# Residue by residue: a minibinder on a class-II synthetase domain

The target is an aminoacyl-transfer RNA synthetases class-II family profile domain-containing protein from Bacteroidota.

Target sequence: MSNKPNTPKGMRDFLPHEVIRRNYIMDVIKTQFERFGFLPIETPSMERRDLLLGKYGDEGDRLVFKVLNSGKKVKADLDALKRGSISFWNSIAEKAMRYDLTVPLARFVVQHQNELSFPFKRYQMQPVWRADRPQHGRFQEFIQCDADSIGSDSILLELEFIQMIDAVFQI

Starting minibinder: MSFDDEKDLGVKRLTIDIDGLDDLKIHYKDYVILIYFDDDGNLVIRLFDDNGEELARKKEKAKSN

Co-folded model of the target and the binder:
């Protein structure tokens, strides 16, 4: 039996040299995004549960981490609990961890559209969480680096994406 | 406020997953690109299609300054 504390399954720590190396890779990606005119945004790690659910299909929605309400008295719905109802679990978790950066971007754009210039080219480099079963080489928390252009379907944008991928390969 | 705004045809997506120090996974259209260092420190780049078939592979000796 092990006496050592450990991280939750599917989660991990990063040692100093691992962080330094990851930051180097992230800086390379960031430089390429900015060279092609993408600007940074950040969204919160948590979104409303009702924003995220229904966006990823039935299987994906089950993989969204729901965050139990804190600091509130929670009235137990014993009838829903007896049925094992998803409704009971939804009633005690108003927030969820983001599953990707795409749904948060859509919410961001709708919320801020009068403050944005279109086509809107943004990047995000933030962690996401997925409740997959922990397996070797698969983690429930990892960083996505997304570049998206909204309000344009120009073939030139597709060429820009190909050029960005090529530039990342040269490094 | 509708999520239907995601259906706009002008959205282009490039996603790069960083899953550990040695793994970079790039998703663009129907392609997946893995980038990592092997146990010998060589830089390995692998290209896959959406069926998981490996289309190309390149290995370079990792020489850092």
């Amino acid at each position: 039996m092990s006496n050592k504390p450990n991280t939750p399954k599917g989660m991990r720590d990063f040692l100093p040299h691992e962080v330094i190396r990851r930051n180097y890779i992230m800086d390379v990606i960031k430089t390429q995004f900015e060279r092609f005119g993408f600007l940074p945004i950040e969204t919160p790690s948590m979104e409303r549960r009702d924003l995220l659910l229904g966006k990823y299909g039935d299987e994906g929605d089950r993989l969204v981490f729901k965050v139990l309400n804190s600091g509130k008295k929670v009235k137990a719905d014993l009838d829903a609990l007896k049925r094992g109802s998803i409704s009971f679990w939804n009633s005690i978790a108003e927030k969820a961890m983001r599953y990707d950066l795409t749904v948060p971007l859509a919410r961001f754009v709708v919320q801020h559209q009068n403050e944005l210039s279109f086509p809107f080219k943004r990047y995000q480099m933030q962690p996401v969480w997925r409740a997959d079963r922990p397996q070797h080489g698969r983690f429930q928390e990892f960083i996505q680096c997304d570049a998206d252009s909204i309000g344009s379907d120009s073939i030139l944008l597709e060429l820009e994406f190909i050029q960005m991928i090529d530039a990342v390969f040269q490094i | 406020m509708s999520f239907d705004d995601e259906k706009d045809l002008g959205v282009k997506r490039l996603t790069i997953d960083i899953d550990g120090l040695d793994d970079l996974k790039i998703h663009y259209k129907d392609y997946v690109i893995l980038i990592y260092f092997d146990d010998d420190g060589n830089l390995v780049i692998r290209l896959f299609d959406d069926n998981g078939e490996e289309l190309a592979r390149k290995k370079e000796k990792a020489k850092s300054n």

Structures and outcomes alike are computed, not measured: they are what a structure prediction model expects, and real binding may differ.

## F3→V/K12→D/R13→K/L14→W

In trial 1, the starting design is the running best. What happens when F3→V changes its N-terminal loop while K12→D, R13→K and L14→W change its first strand?

The variant ranks lower, so the starting design stays. The model places neither version on the target with any confidence, so there are no contacts to compare. The result cannot be traced to any one of the four substitutions.

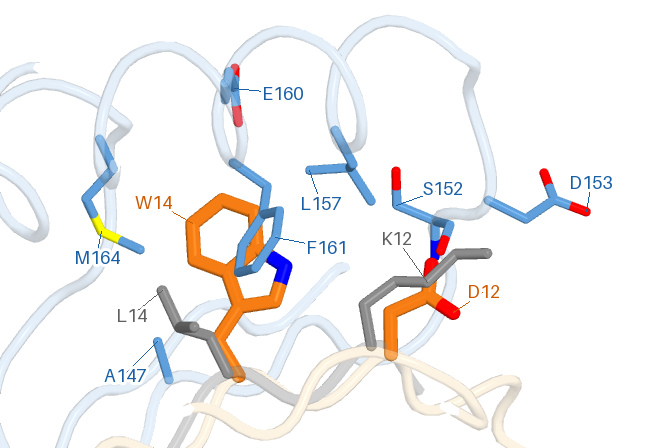
Close-up of L14→W and K12→D, with the old side chains gray, the new ones orange and the target's residues, including A147, F161 and M164, blue. Throughout, dashed lines are the polar contacts of just the one model drawn; the text follows the consensus of the predictions, so the two can differ.

## K12→S/G20→T/L43→K

Trial 2 also begins from the starting design. What do K12→S and G20→T in strand 1, together with L43→K in strand 4, do?

The variant ranks far higher and becomes the running best. The binder now has a trusted placement. S12 pairs backbone to backbone with the target's S149, hydrogen-bonds to E158 and rests on F161. The side chain of K43 hydrogen-bonds to the backbone of F169, while T20 only grazes R12 and F139. A small polar residue probably suits the mixed surface around S12, but the three substitutions arrive together and none can claim the gain.

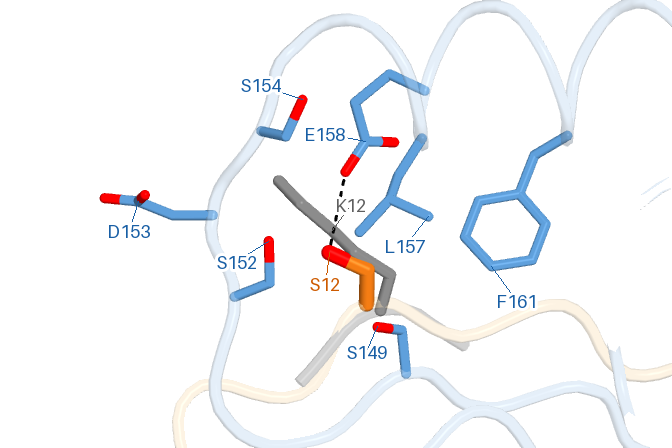
Close-up of K12→S beside the target's S149, E158 and F161.

## L14→V/D17→Y/Y28→L

How does the running best respond in trial 3 to L14→V and D17→Y in strand 1, with Y28→L in the neighboring strand 2?

It ranks far lower, and the substitutions are dropped. Before, L14 pairs with the target's A147 through the backbone and sits against F161, M164 and I165. D17 lies on F142 and hydrogen-bonds to Q144; Y28 hydrogen-bonds to E158 and covers F161 and I165. The variant has no reliable placement, so all of this goes. One likely factor is that leucine at 28 has no polar group to offer E158.

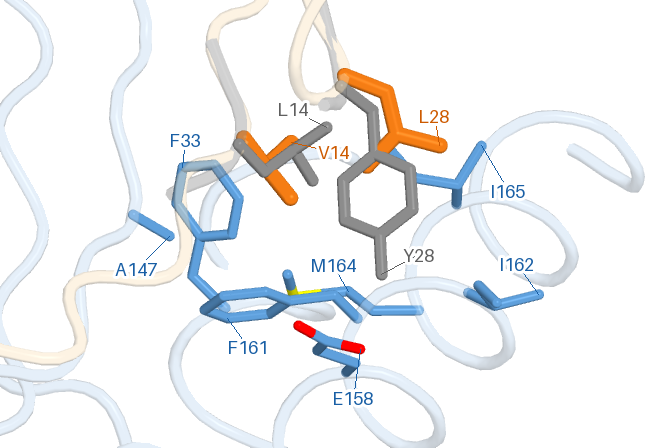
Close-up of L14→V and Y28→L near the target's A147, E158, F161 and I165.

## L9→Y/L14→D/D17→E

In trial 4, L9→Y alters the loop before strand 1, and L14→D and D17→E alter the strand itself. Does the running best gain or lose?

It loses heavily, ranking far lower, and remains unchanged. L9 had rested on the target's A106 and I150, and L14 on the greasy trio F161, M164 and I165; no dependable placement survives. A charged aspartate is probably a poor match for that oily patch. D17→E keeps the negative charge, and its own effect is hidden by its companions.

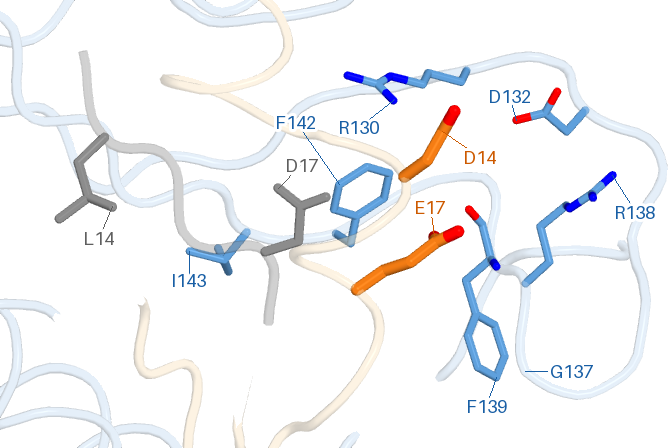
Close-up of L14→D and D17→E, with the variant laid onto the earlier design's pose, near the target's R130, R138 and F142.

## E6→D/R13→I/I18→L

Trial 5 combines E6→D in the N-terminal loop with R13→I and I18→L in strand 1. Are these exchanges tolerated?

No: the variant ranks far lower and is set aside. R13 had hydrogen-bonded to the target's T102 and lain against D148. I13 still touches D148, along with S149 and L157, but uncharged isoleucine cannot answer the acid, a plausible part of the loss. L18 keeps its backbone pairing with I143 and adds contact with M26. Elsewhere, S12 loses its contacts with S149, E158 and F161, although K43 now rests on F169.

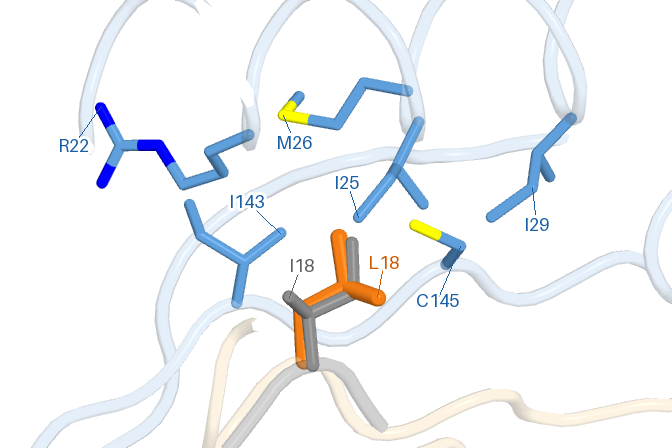
Close-up of I18→L among the target's M26, I29, I143 and C145.

## F3→T/L24→Y/K43→T

What follows in trial 6 when F3→T in the N-terminal loop, L24→Y in strand 2 and K43→T in strand 4 enter the running best?

The variant underperforms in silico by a wide margin, so F3, L24 and K43 stay. F3 had covered the target's V109 and V110, L24 had lightly touched I25, V168 and I171, and K43's side chain had hydrogen-bonded to the backbone of F169. None of these contacts is reliably kept. Threonine offers less greasy surface than phenylalanine, which may matter at position 3, but the trial does not separate the three effects.

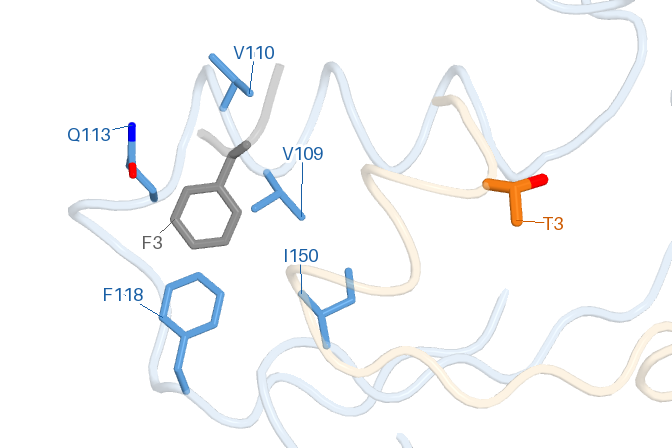
Close-up of F3→T, with the variant laid onto the earlier design's pose, near the target's V109, V110 and F118.

## G10→D/L14→F/I16→M

Trial 7 places G10→D just before strand 1, and L14→F and I16→M within it. Where does this leave the design?

Far below the running best, which carries on unaltered. G10 had made light contact with the target's S149 to S152. I16 had paired with C145 through the backbone and rested on I29, near L14's own greasy contacts. The variant's placement is not trustworthy. Both strand substitutions remain hydrophobic, so greasiness alone is evidently not enough; the contacts do not show which change does the harm.

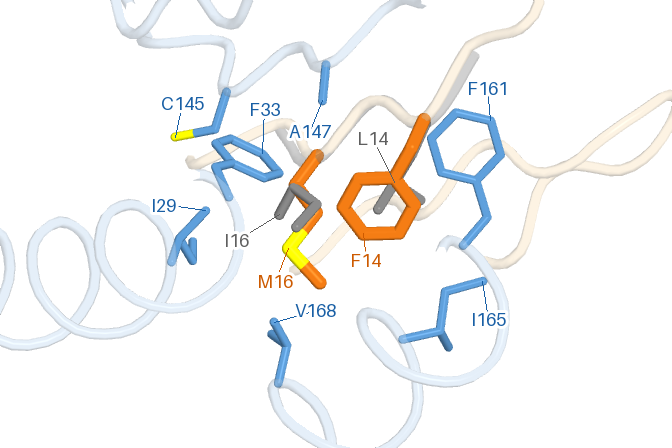
Close-up of L14→F and I16→M near the target's I29, A147, C145 and F161.

## L9→A/R13→E/D19→G/Y28→F

Trial 8 brings together L9→A in the loop, R13→E and D19→G in strand 1, and Y28→F in strand 2. How does the combination rank?

Far lower than the running best, which is kept. E13 brings negative charge beside the target's acidic D148, a likely source of repulsion, and the contact with T102 disappears. F28 still covers F161 and I165 but lacks the hydroxyl, and the hydrogen bond to E158 is gone. A9 only brushes its surroundings. G19 keeps its backbone hydrogen bond to R12, while S12 loses its bonds to S149 and E158.

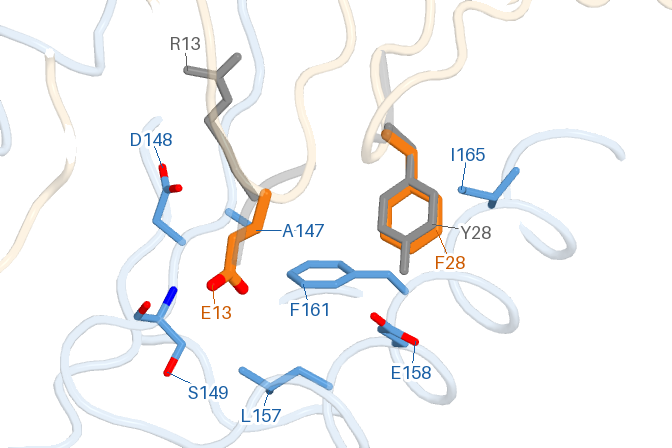
Close-up of R13→E and Y28→F near the target's D148, E158, F161 and I165.

## S12→D/L14→F/D19→E/Y28→F

In trial 9, S12→D, L14→F and D19→E sit in strand 1, and Y28→F in strand 2. Does this set improve the running best?

It ranks far lower, so the set is discarded. F14 retains the backbone pairing with the target's A147 and even adds F33 to its greasy contacts. E19 gains contact with R138, F139 and F142. Against that, D12 keeps only F161, and F28 no longer hydrogen-bonds to E158. Placing a negative D12 near the negative E158 is probably unfavorable. More contact in one place does not guarantee a better rank.

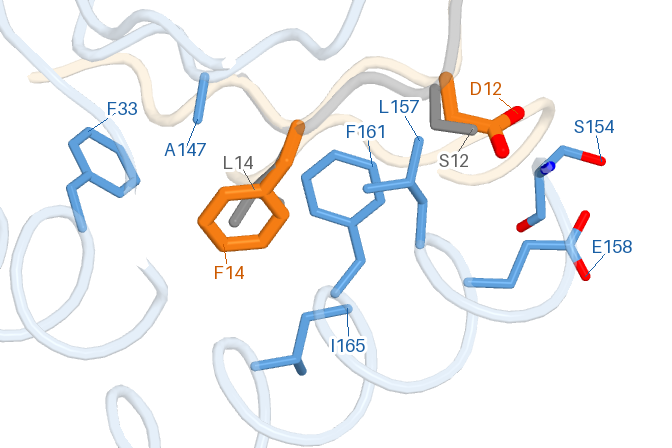
Close-up of S12→D and L14→F near the target's F33, A147, E158 and F161.

## F3→L/D17→N/T20→G

For trial 10, what do F3→L in the loop and D17→N and T20→G in strand 1 do to the running best?

The variant ranks lower, though not by the widest margins seen so far, and the running best holds. L3 shifts to the target's T102 and A106. N17 still hydrogen-bonds to Q144 and touches F142, and G20 gives up only a faint contact. The visible losses lie elsewhere: S12 no longer bonds to E158, T15 leaves Q144 and I26 leaves V168. The contacts do not say which substitution causes them.

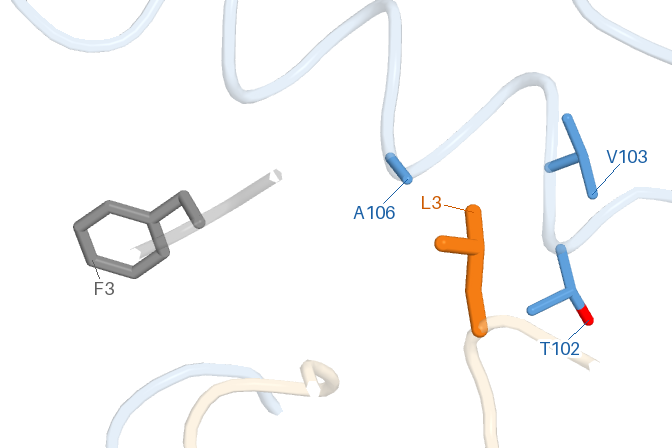
Close-up of F3→L, with the old binder laid onto the new pose, near the target's T102, V103 and A106.

## E6→D/L14→M

Trial 11 is a smaller set: E6→D in the loop and L14→M in strand 1. Can methionine stand in for leucine?

Not in this pairing, which ranks far lower and is rejected. M14 keeps the backbone pairing with the target's A147 and its contact with F161 and M164, but loses I165. Methionine's more flexible side chain may fill the patch less well. D6 gives up a faint contact, while D19 gains a salt bridge with R12. These modest shifts do not fully explain so large a drop.

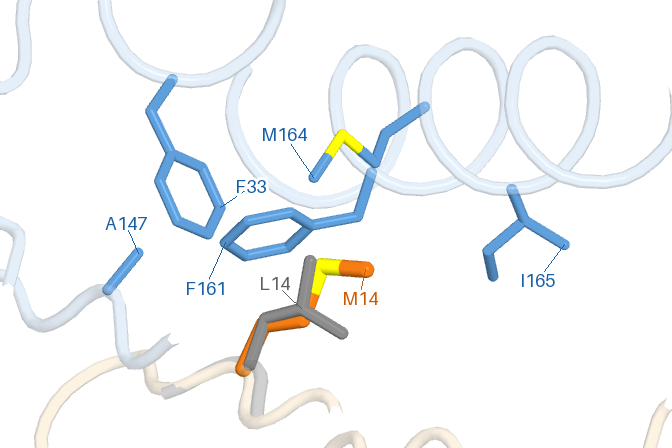
Close-up of L14→M near the target's A147, F161, M164 and I165.

## R13→K/D17→N/L21→K/K29→N

Trial 12 alters charge at several points: R13→K and D17→N in strand 1, L21→K in the loop after it, and K29→N in the loop after strand 2. What is the net effect?

The variant ranks far lower, leaving the running best in place. K13 holds on to the target's T102 and D148 and adds a salt bridge with D146; K21 forms another with E18. N17 keeps its contacts. The clearest loss is at 29, where neutral asparagine cannot replace lysine's salt bridge with E158. That may contribute, but the gains elsewhere leave the size of the drop partly unexplained.

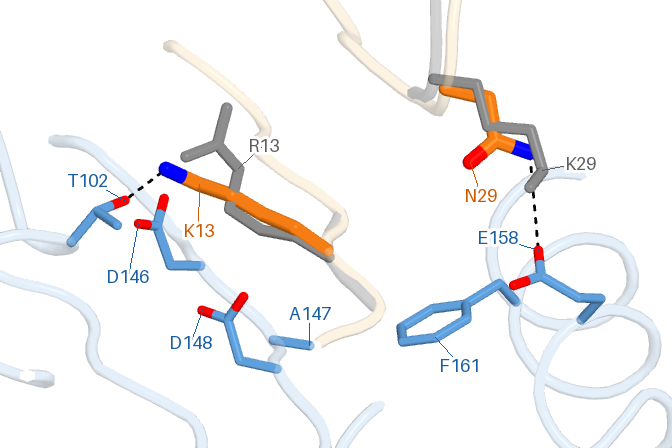
Close-up of R13→K and K29→N near the target's T102, D146, D148 and E158.

## L9→P/T20→G

What does trial 13 show when L9→P enters the loop before strand 1 and T20→G the end of that strand?

The variant ranks higher and becomes the running best, carrying P9 and G20 forward. The contacts do not explain why. P9 abandons the target's A106 and I150, G20 merely grazes R12, F14, R22 and F139, and two hydrogen bonds disappear, S12's to E158 and D19's to R12. Proline is rigid, so a steadier loop is one possible reason, but the two substitutions are not tested apart.

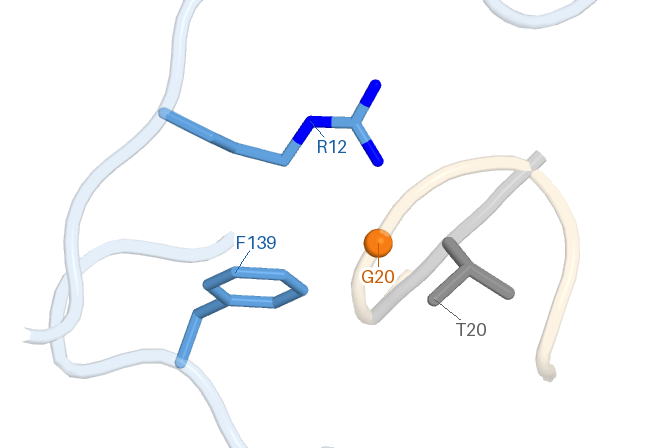
Close-up of T20→G near the target's R12 and F139.

## L14→A/I16→L/I18→Y/D19→N

Trial 14 makes four changes along strand 1 of the new running best: L14→A, I16→L, I18→Y and D19→N. Does the strand accept them?

It does not: the variant ranks far lower, and all four are dropped. The running best uses L14, I16 and I18 to pair with the target's A147, C145 and I143 in turn, while D19's side chain hydrogen-bonds to the backbone of F139. The variant has no placement to trust. Alanine's small side chain probably leaves much of L14's greasy patch uncovered, though the other three changes may matter as much.

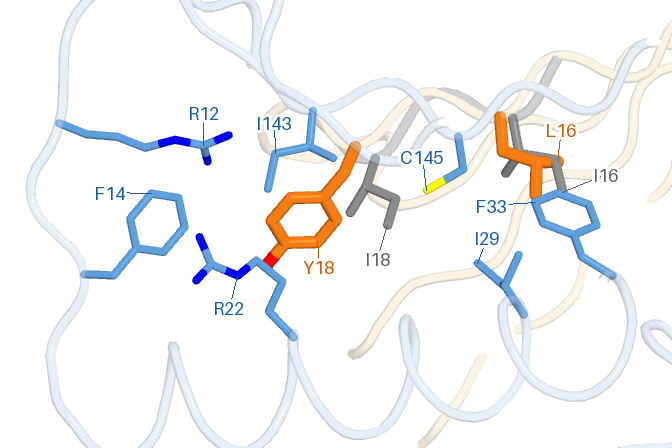
Close-up of I16→L and I18→Y near the target's I29, F33, I143 and C145.

## F3→M/D19→E/L24→D

How does the running best fare in trial 15 with F3→M in the loop, D19→E in strand 1 and L24→D in strand 2?

It ranks far lower, and the earlier residues are retained. F3 had rested on the target's A106, D19 on R138, and L24 lightly on I25, V168 and I171; the variant is no longer placed reliably. Aspartate at 24 puts a charge beside the greasy I25 and V168, a likely mismatch. Since E19 retains the acid's charge, it is a less obvious culprit, but it is not cleared.

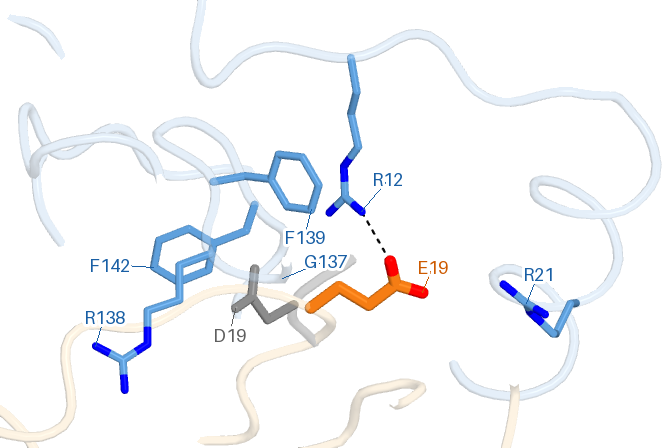
Close-up of D19→E near the target's R12, R138, F139 and F142.

## S12→K/R13→M/F37→L/I45→V

Trial 16 spreads its substitutions: S12→K and R13→M in strand 1, F37→L in strand 3 and I45→V in strand 4. What comes of them?

A far lower rank, so none is kept. K12 gains a salt bridge with the target's E158 but loses the backbone pairing with S149. M13 touches T102 and gives up R13's salt bridge with D148, since methionine carries no charge; that is a probable cost. L37 loses a slight contact with R21, whereas V45 sits well against F169.

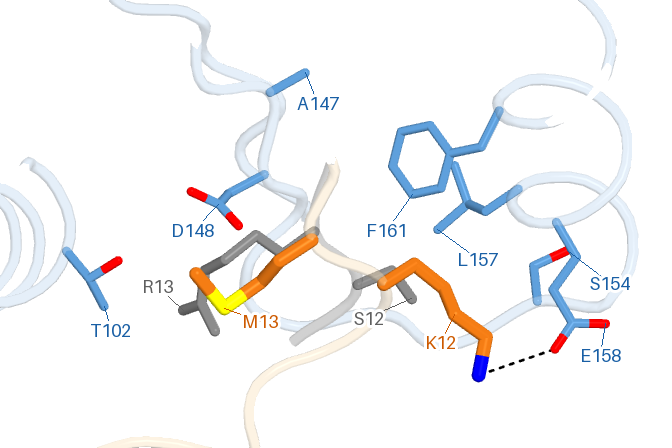
Close-up of S12→K and R13→M near the target's T102, D148, E158 and F161.

## D17→E/D19→L/L21→P/D22→Y

In trial 17, D17→E and D19→L change the end of strand 1, and L21→P and D22→Y the loop that follows. How does this group compare with the running best?

It outperforms it in silico and takes its place. E17 keeps the hydrogen bond to the target's Q144 and now rests on it as well as on F142. L19 gives up D19's contacts with R138 and F139 for F142, and its backbone hydrogen-bonds to R12. P21 adds a backbone hydrogen bond to R21; Y22 trades a salt bridge with R21 for contact with its side chain. Greasy L19 plausibly suits aromatic F142, but the credit belongs to the group.

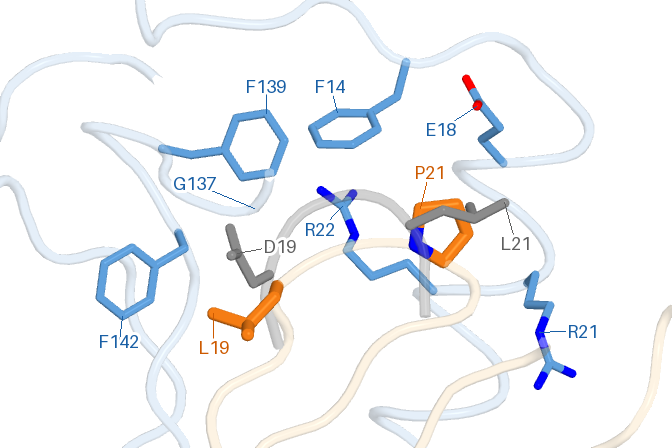
Close-up of D19→L and L21→P near the target's E18, R21, F139 and F142.

## T15→R/I16→L/E17→F/Y22→K

Trial 18 tests T15→R, I16→L and E17→F in strand 1, plus Y22→K in the loop beyond. Is the new running best improved?

No, the variant ranks far lower and the running best stands. R15 still touches the target's D146 but loses T15's hydrogen bond to it and the contact with Q144. F17 remains on F142 and Q144, yet its side chain cannot hydrogen-bond, a likely cost. K22 barely reaches R21, whose positive charge it shares. L16 actually touches more residues than I16 did, so contact there does not account for the fall.

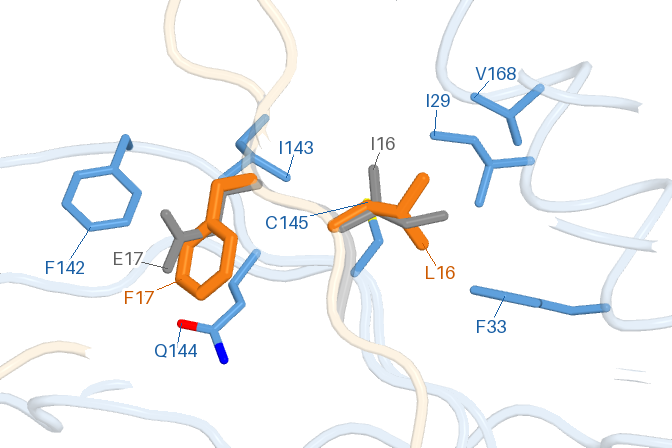
Close-up of I16→L and E17→F near the target's I29, F142, Q144 and C145.

## F3→V/E17→Y/F37→K

Trial 19 pairs F3→V in the loop and E17→Y in strand 1 with F37→K in strand 3. What changes?

Very little in rank: the variant comes out level with the running best, which is retained. Y17 keeps the target's F142 and Q144 in contact and picks up R130, including a hydrogen bond. V3 loses A106, and K37 loses its faint touch on R21. G10 and S12 give up backbone pairings, while D8 gains a salt bridge with R130. Gains and losses may roughly cancel.

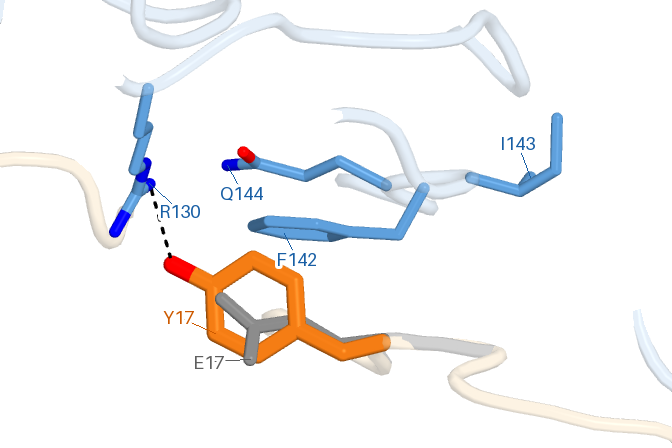
Close-up of E17→Y near the target's R130, F142 and Q144.

## The final design

The overall best is the design from trial 17, which ranks far higher than the start and has a confidently predicted interface.

Final sequence: MSFDDEKDPGVSRLTIEILGPYDLKIHYKDYVILIYFDDDGNKVIRLFDDNGEELARKKEKAKSN

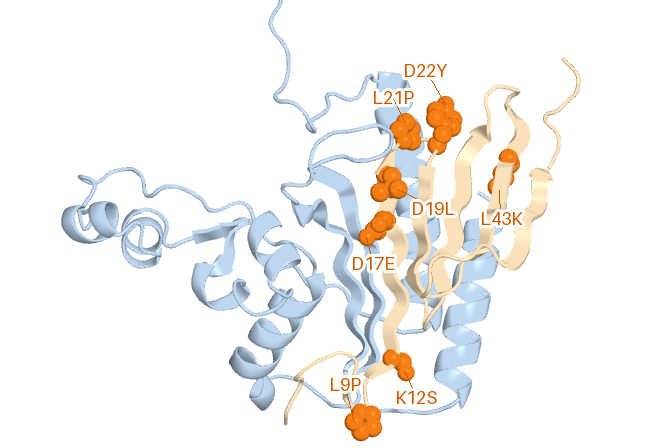
The whole final complex, with the target pale blue, the binder pale orange and the side chains that differ from the start shown as orange spheres.

## What this target wants from a binder

The predictions favor a binder whose first strand pairs with the target's strand from I143 to S149. Along it, S12, L14, I16 and I18 make backbone pairings, and their side chains need different things.

Position 14 favors leucine against F161 and I165: every replacement tried, smaller, larger, charged or merely more flexible, sits in a lower-ranked variant. Isoleucine is likewise unbeaten at 16 and 18. At 12, serine does better than the aspartate and lysine tried. At 13, arginine suits acidic D148; lysine, isoleucine, methionine and glutamate all appear in losing sets. These substitutions always came with others, so the preferences are likely rather than proven.

Position 17 favors a side chain that can rest on F142 and hydrogen-bond to Q144. Glutamate does both in the final design, and tyrosine holds level. Position 19 accepts leucine beside F142, and P21 and Y22 cover E18 and R21, though these gains came as a group.

From strand 2, Y28 favors keeping its hydroxyl for E158 while covering F161 and I165, and K29 adds a salt bridge to E158. Farther along, K43 reaches the backbone of F169, with I33, I35 and I45 resting on that residue's side chain. F3 looks more negotiable, since valine there accompanied no clear loss in the last trial.

What to avoid, on these predictions, is charge against the greasy patches, negative charge beside D148 or E158, and the assumption that more contacts mean a better design. Several variants gained contacts and still ranked far lower.